Side-chain replacements in a minibinder against spore coat protein C

The target is spore coat protein C from the Bacillus cereus group.

Target sequence: MGNYFYDYYESDRTFKNNINRRDDYKFSSPICNFFKKLTSGDNIDTLIIGGKNHSVDAFVGFDENTGVITFVKDDGAVFIVGCDRLDAVIIDDRDC

Starting binder sequence: SKIMLITGYQADEDGNNNLFLARRNGKYVIVLFKYDPKTGKLYQKIVKEIDTDNKDEVMKEFDKAYEELLKEIEEEELKLLQ

Predicted starting complex, target first:
Amino acid sequence: MGNYFYDYYESDRTFKNNINRRDDYKFSSPICNFFKKLTSGDNIDTLIIGGKNHSVDAFVGFDENTGVITFVKDDGAVFIVGCDRLDAVIIDDRDC
Amino acid sequence: SKIMLITGYQADEDGNNNLFLARRNGKYVIVLFKYDPKTGKLYQKIVKEIDTDNKDEVMKEFDKAYEELLKEIEEEELKLLQ
């Protein structure tokens, strides 16, 4: 059964490619820029990489020189990925 | 509820205002992330819910919201100079 976010992934990929072409500075894509302002311990729910969901728990750090982001999962395992590899990021709605 | 961040724009030179196109509760939404460097806090606000799934119309609404945010930031900066 398709997940709500999975079902919209392929249709949204064309949006992402068109918009991301507006900014060609190193590790300055919109999603990369989002992580530049996070604090270690901030909750991240899911990373979408190559059309696949990866559950994580929290942001640990972002090395802006290499573009590498470190996360921790619920079980304490470390998850490391380049920010340019992320197709989308799912977070909790904190505005309420 | 959960928000899927898709793409966005940086609205100021320091990256303290970032506007995102996102998906939430079956709709496209426009979300502002505002960072306060004095406190280190990142605030998030739903600026608008977009009532269509037509990608061209969604993009037009997103670009419009971005231009409005740029104007607001510019006006705030000009007031501080006076």

Nothing here is measured in a lab: every structure is computed, and every effect is judged from the predicted interface.

Variant 1. Gln44, on the binder's fourth strand, only grazes the target from Ile91 to Asp95. What does p.Gln44Phe do? Prediction: modelled binding is essentially unchanged, so the starting design stays. The ring rests against target Asp93 and Cys96, but the binder shifts and its Lys2 loses a salt bridge to target Asp92, perhaps cancelling any gain.

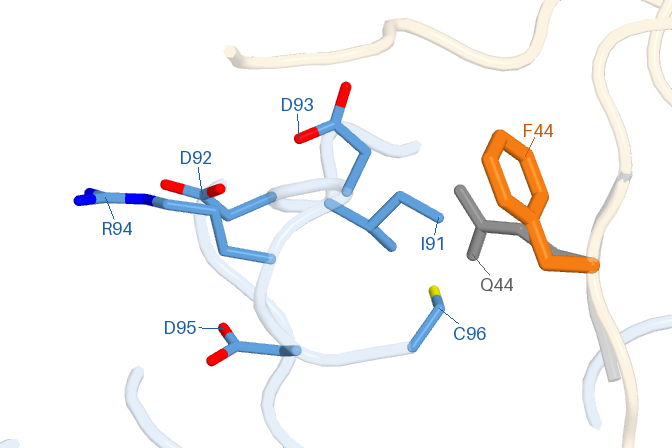
The p.Gln44Phe replacement beside target Ile91 through Cys96, with the old side chain gray, the new one orange and target residues blue. The close-ups each come from a single predicted structure, whose polar contacts are dashed; only those that persist from model to model count as bonds in the text.

Variant 2. Phe33, on the binder's third strand, lies against target Phe34 and Ile91. How does the larger ring of p.Phe33Trp fare? Prediction: the modelled interaction gets much weaker. Tryptophan keeps both partners and reaches target Arg94, yet the binder moves, suggesting that the extra bulk fits poorly.

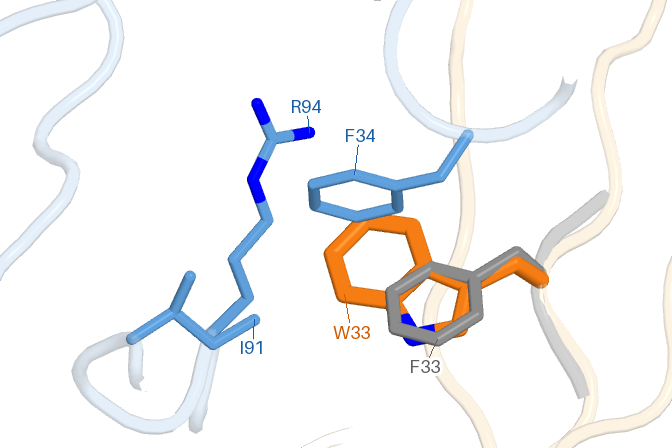
Target Phe34, Ile91 and Arg94 around p.Phe33Trp, with the old binder overlaid on the new pose.

Variant 3. Binder Ile3 pairs its backbone with target Ile91 and touches target Asp93, while binder Gly15 and Leu42 brush target Lys37. What follows from p.Ile3Val + p.Gly15Glu + p.Leu42Glu? Prediction: the combination is computed to be unfavorable. Valine preserves the first-strand contacts, and the loop's Glu15 forms salt bridges with target Arg22 and Lys36. Placing charged Glu42 near the target's hydrophobic Phe34 and Leu38 may be costly, though its effect is not isolated.

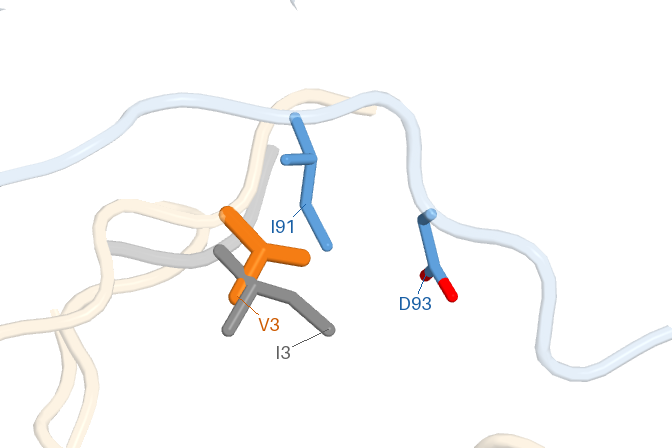
The p.Ile3Val site with target Ile91 and Asp93.

Variant 4. Binder Lys2 forms salt bridges with target Asp45 and Asp92, binder Arg24 forms one with target Asp93, and binder Leu42 skims target Lys37 and Leu38. What about p.Lys2Arg + p.Arg24Glu + p.Leu42Pro? Prediction: the set is expected to weaken binding greatly. Arg2 keeps only the Asp45 bridge, Glu24 faces the like charge of Asp93, and Pro42 has no lasting partner. Repulsion and a proline within a strand are both plausible causes.

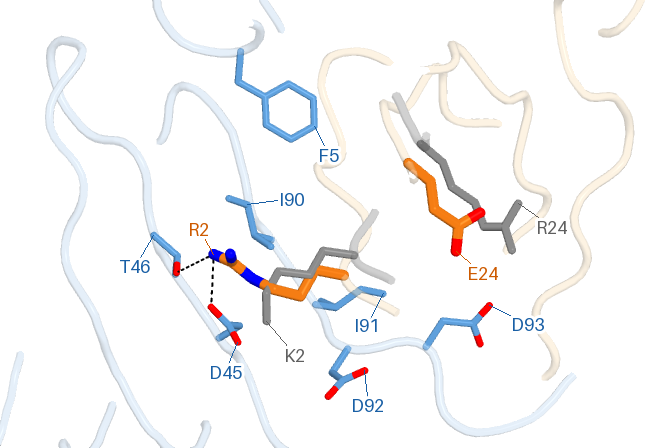
Replacements p.Lys2Arg + p.Arg24Glu near target Asp45, Thr46, Asp92 and Asp93.

Variant 5. Ile6, on the binder's first strand, leans on target Asp12. Does trimming it with p.Ile6Val matter? Prediction: the modelled interaction gets weaker. Valine touches target Tyr8 instead as the binder resettles, but these contacts do not clearly explain the loss.

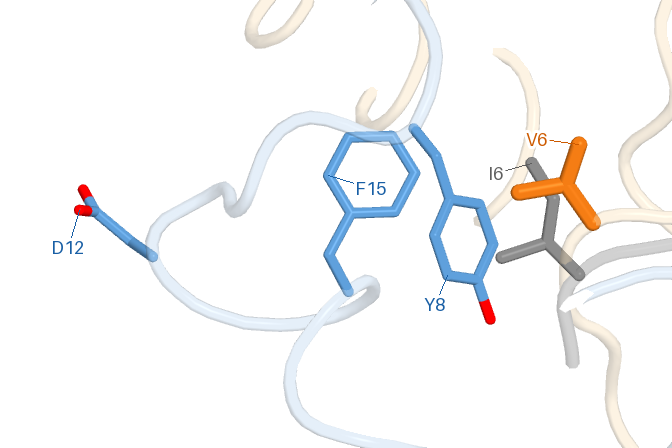
Target Tyr8, Asp12 and Phe15 around p.Ile6Val.

Variant 6. Back at binder Phe33, against target Phe34 and Ile91, what does the smaller, polar p.Phe33Thr bring? Prediction: it is computed to be strongly unfavorable. Threonine holds neither partner. Taken with tryptophan, this suggests a hydrophobic patch suited to phenylalanine's size and shape.

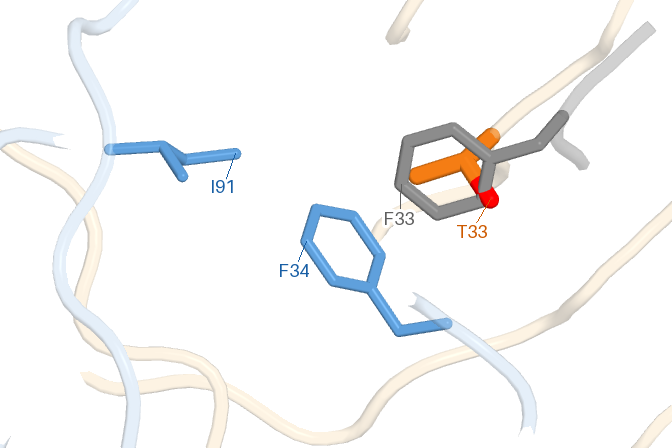
The p.Phe33Thr site facing target Phe34 and Ile91.

Variant 7. Gln10, on the binder's first strand, hydrogen-bonds to target Asn33. What happens when p.Gln10Glu turns the amide into an acid? Prediction: the modelled interaction gets stronger, and this replaces the start as the best design so far. Glutamate keeps the bond and also nestles against Asn33. Its carboxylate may be the better hydrogen-bond acceptor.

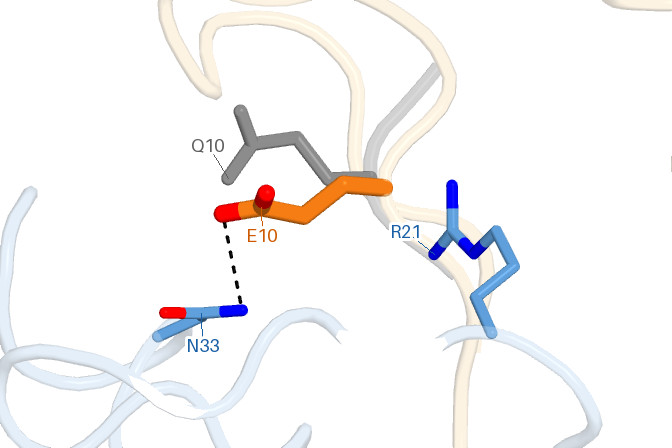
Target Arg21 and Asn33 beside p.Gln10Glu.

Variant 8. Asp14, in a binder loop, bonds through its backbone to target Lys37. How does p.Asp14Phe compare? Prediction: computed binding stays about level, and aspartate is retained. The bond survives a shift of the binder, probably because it needs no particular side chain.

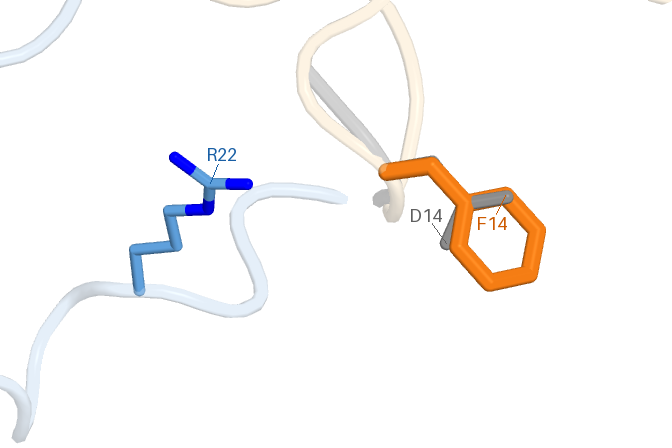
The p.Asp14Phe site and target Arg22, with the old binder overlaid on the new pose.

Variant 9. Arg24, on the binder's second strand, pairs with the opposite charge of target Asp93. What is the effect of p.Arg24Phe? Prediction: this replacement is expected to weaken binding. The ring touches Asp93 but cannot form a salt bridge. As with the earlier glutamate, losing the positive charge probably matters.

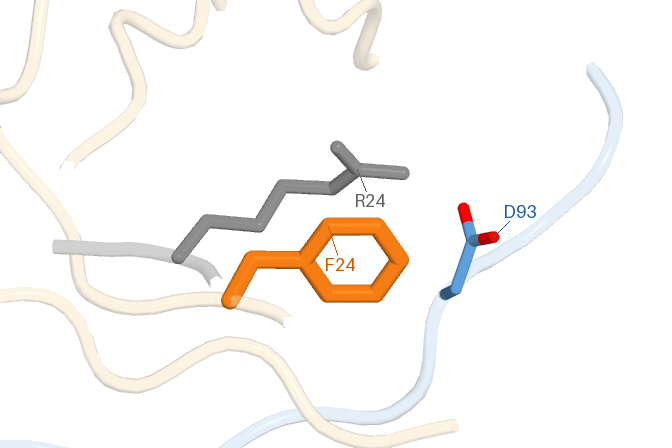
Target Asp93 next to p.Arg24Phe.

Variant 10. Tyr35, on the binder's third strand, rests on target Lys37. What comes of offering that lysine an acid with p.Tyr35Glu? Prediction: the change is computed to be unfavorable. Glutamate forms no salt bridge or other persistent contact. The broad ring seems to suit the lysine's long side chain better.

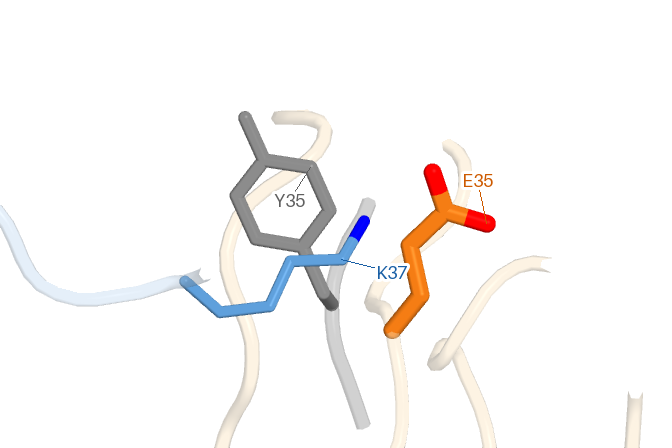
The p.Tyr35Glu site beside target Lys37.

Variant 11. Met59, on the binder's helix, currently touches target Phe15. Does p.Met59Leu alter anything? Prediction: modelled binding is much the same, so methionine stays. Leucine keeps the contact, apparently as an equivalent hydrophobic partner.

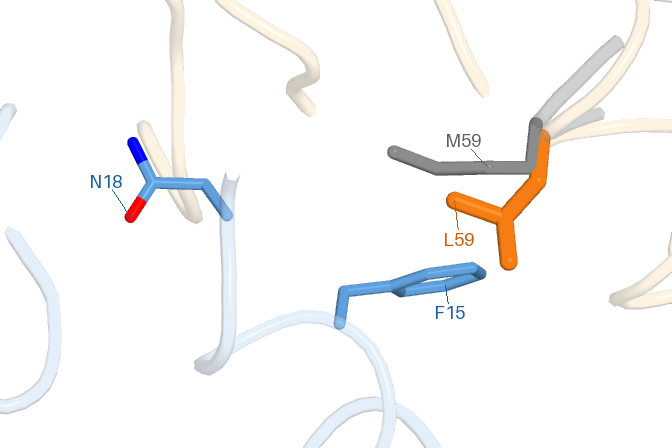
Target Phe15 and Asn18 near p.Met59Leu.

Variant 12. What if p.Met59Phe puts a ring at that same contact with target Phe15? Prediction: there is no appreciable change in computed binding, and the replacement is dropped. The new ring finds no stable partner, and binder Leu21 and Tyr28 also let go of Phe15, which suggests that this patch contributes little.

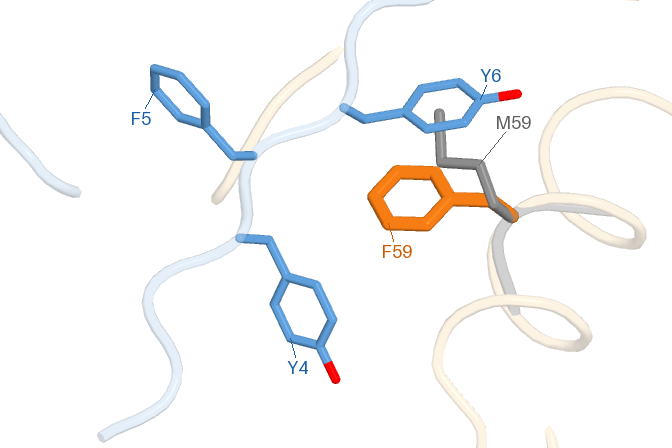
Target Tyr4, Phe5 and Tyr6 with p.Met59Phe, the old binder superposed on the new pose.

Variant 13. Asn18, on the binder's second strand, just reaches target Asn33. What does one more methylene, through p.Asn18Gln, do? Prediction: it is expected to strengthen binding, and it joins Glu10 in the best design so far. Glutamine hydrogen-bonds to the backbone of Asn33. Longer reach is the likely reason, although the binder also repositions.

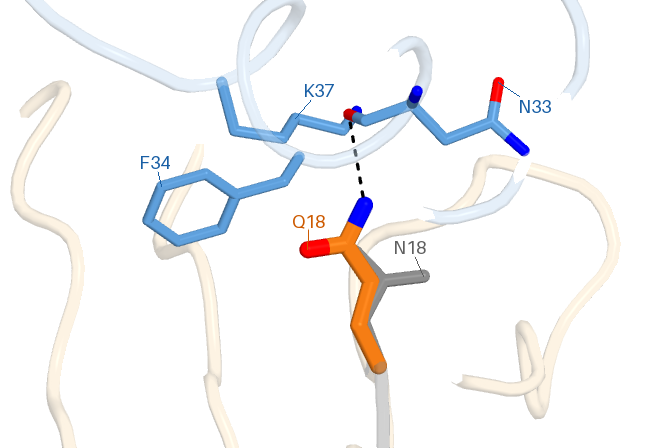
Target Asn33, Phe34 and Lys37 around p.Asn18Gln, the old binder superposed on the new pose.

Variant 14. Binder Leu42 grazes target Phe34, Lys37 and Leu38, binder Gln44 now touches target Arg94, and Phe62 on the binder's helix has no regular target partner. How does p.Leu42Tyr + p.Gln44Glu + p.Phe62Ile fare? Prediction: the modelled interaction gets weaker. Tyr42 settles against Leu38, while Glu44 keeps Arg94 but sits near target Asp93. That repulsion may contribute, though the three effects cannot be separated.

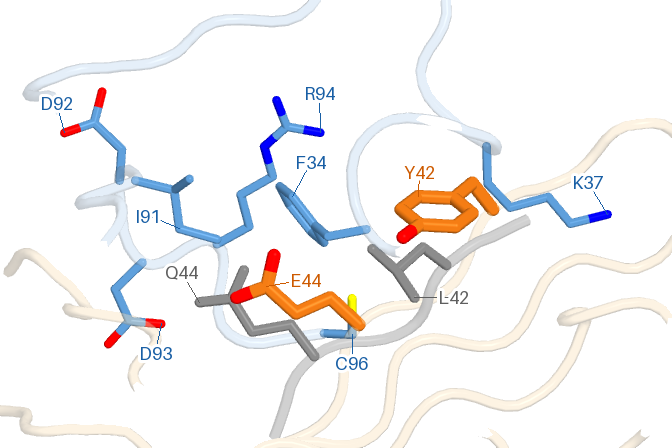
Replacements p.Leu42Tyr + p.Gln44Glu with target Phe34, Lys37, Asp93 and Arg94.

Variant 15. Binder Ile6 now only brushes the target, including its Ile31 and Asp87. Binder Gln44 touches target Arg94, and binder Met59 meets target Phe5 and Tyr9. What follows from p.Ile6Leu + p.Gln44Met + p.Met59Leu? Prediction: the combination is computed to be favorable, and all three carry forward. In the shifted complex, Leu6 makes only glancing contact, Met44 lies against target Asp93 and Cys96, and Leu59 disengages. Phe44 earlier reached the same pair without benefit, so contacts alone do not explain the gain, and no single replacement earns the credit.

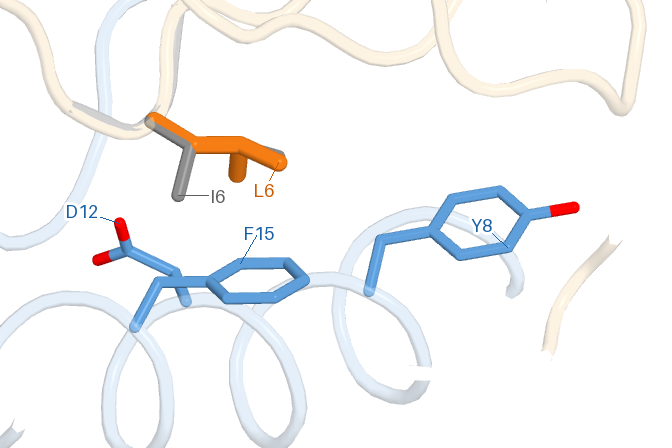
The p.Ile6Leu site with target Tyr8, Asp12 and Phe15, the old binder overlaid on the new pose.

Variant 16. Binder Asp14 has its backbone bond to target Lys37, while binder Arg23 and Lys55 now lack consistent target partners. What about p.Asp14Asn + p.Arg23Met + p.Lys55Phe? Prediction: modelled binding holds about steady, and none is adopted. The backbone bond persists and neither new hydrophobic side chain engages the target, which probably explains the indifference.

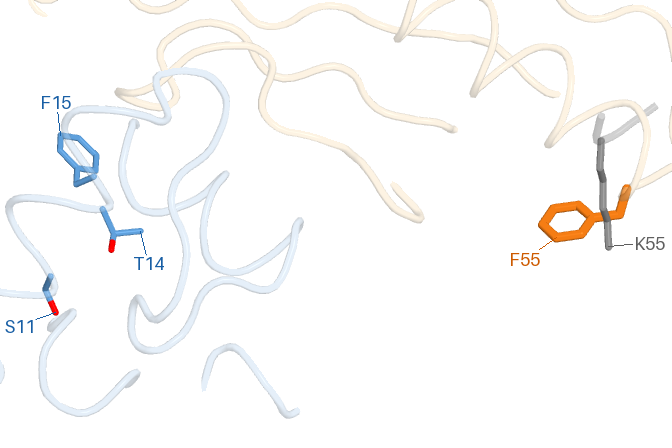
Target Ser11, Thr14 and Phe15 with p.Lys55Phe.

Variant 17. Binder Leu5 pairs its backbone with target Val89 and shares target Phe34 with binder Phe33, while binder Leu6 skims target Ile31 and Asp87. What does p.Leu5Val + p.Leu6Ile + p.Phe33Trp bring? Prediction: together they are expected to weaken binding. Val5 keeps both partners, Ile6 remains peripheral, and Trp33 adds target Leu38, but binder Phe20 loses target Pro30. Tryptophan is a suspect given its earlier result alone, though the others may contribute.

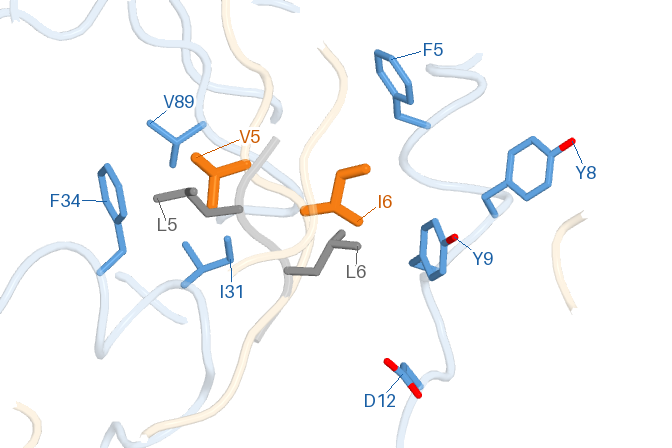
Replacements p.Leu5Val + p.Leu6Ile among target Phe5, Tyr9, Ile31, Phe34 and Val89.

Variant 18. Gly8, on the binder's first strand, lightly touches target Pro30, binder Asp14 bonds to target Lys37, and binder Arg23 is unengaged. How does p.Gly8Tyr + p.Asp14Asn + p.Arg23Thr compare? Prediction: the modelled interaction gets far weaker. Tyr8 meets target Phe15, Thr23 meets target Phe5, and Asn14 loses the backbone bond. Since Asn14 and another replacement of Arg23 were tolerated earlier, bulk in place of glycine is the likeliest cause, though it is not tested alone.

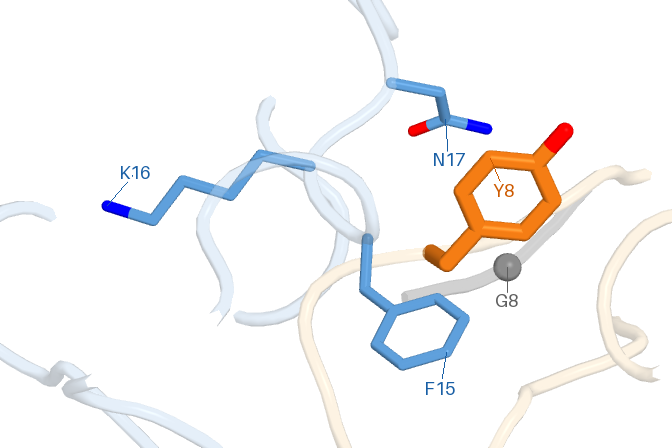
Target Phe15, Lys16 and Asn17 near p.Gly8Tyr, the old binder overlaid on the new pose.

The best design overall is variant 15, carrying p.Ile6Leu + p.Gln10Glu + p.Asn18Gln + p.Gln44Met + p.Met59Leu. It is predicted to bind far more strongly than the start, with a confidently modelled interface.

Final binder sequence: SKIMLLTGYEADEDGNNQLFLARRNGKYVIVLFKYDPKTGKLYMKIVKEIDTDNKDEVLKEFDKAYEELLKEIEEEELKLLQ

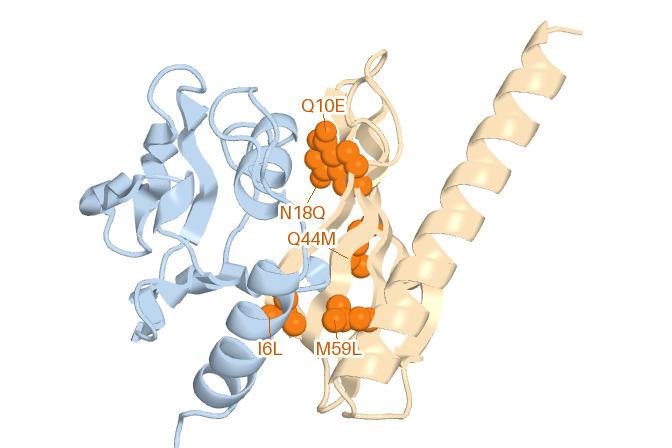
The final complex, with the target pale blue, the binder pale orange and side chains that differ from the start as orange spheres.

What, then, does this target want? The predictions favor a binder strand whose Ile3 and Leu5 pair backbone to backbone with target Ile91 and Val89. Beside it, hydrophobic binder Leu5, Phe20 and Phe33 gather around target Phe34, with phenylalanine strongly preferred at position 33 over tryptophan or threonine. They also favor positive binder residues at positions 2 and 24, facing target Asp45 and Asp93, and the ring of binder Tyr35 against target Lys37. Target Asn33 is best served by hydrogen bonds from binder Glu10 and Gln18. Uncharged Met44 belongs to a favorable combination, while binder positions 14 and 59 appear tolerant.

The predictions argue against removing the binder's charge at position 24, exchanging its Tyr35 for an acid or shortening position 6 to valine. Less certainly, because the evidence comes from combined replacements, they discourage acids near target Asp93, glutamate or proline at binder position 42, and bulk at binder Gly8.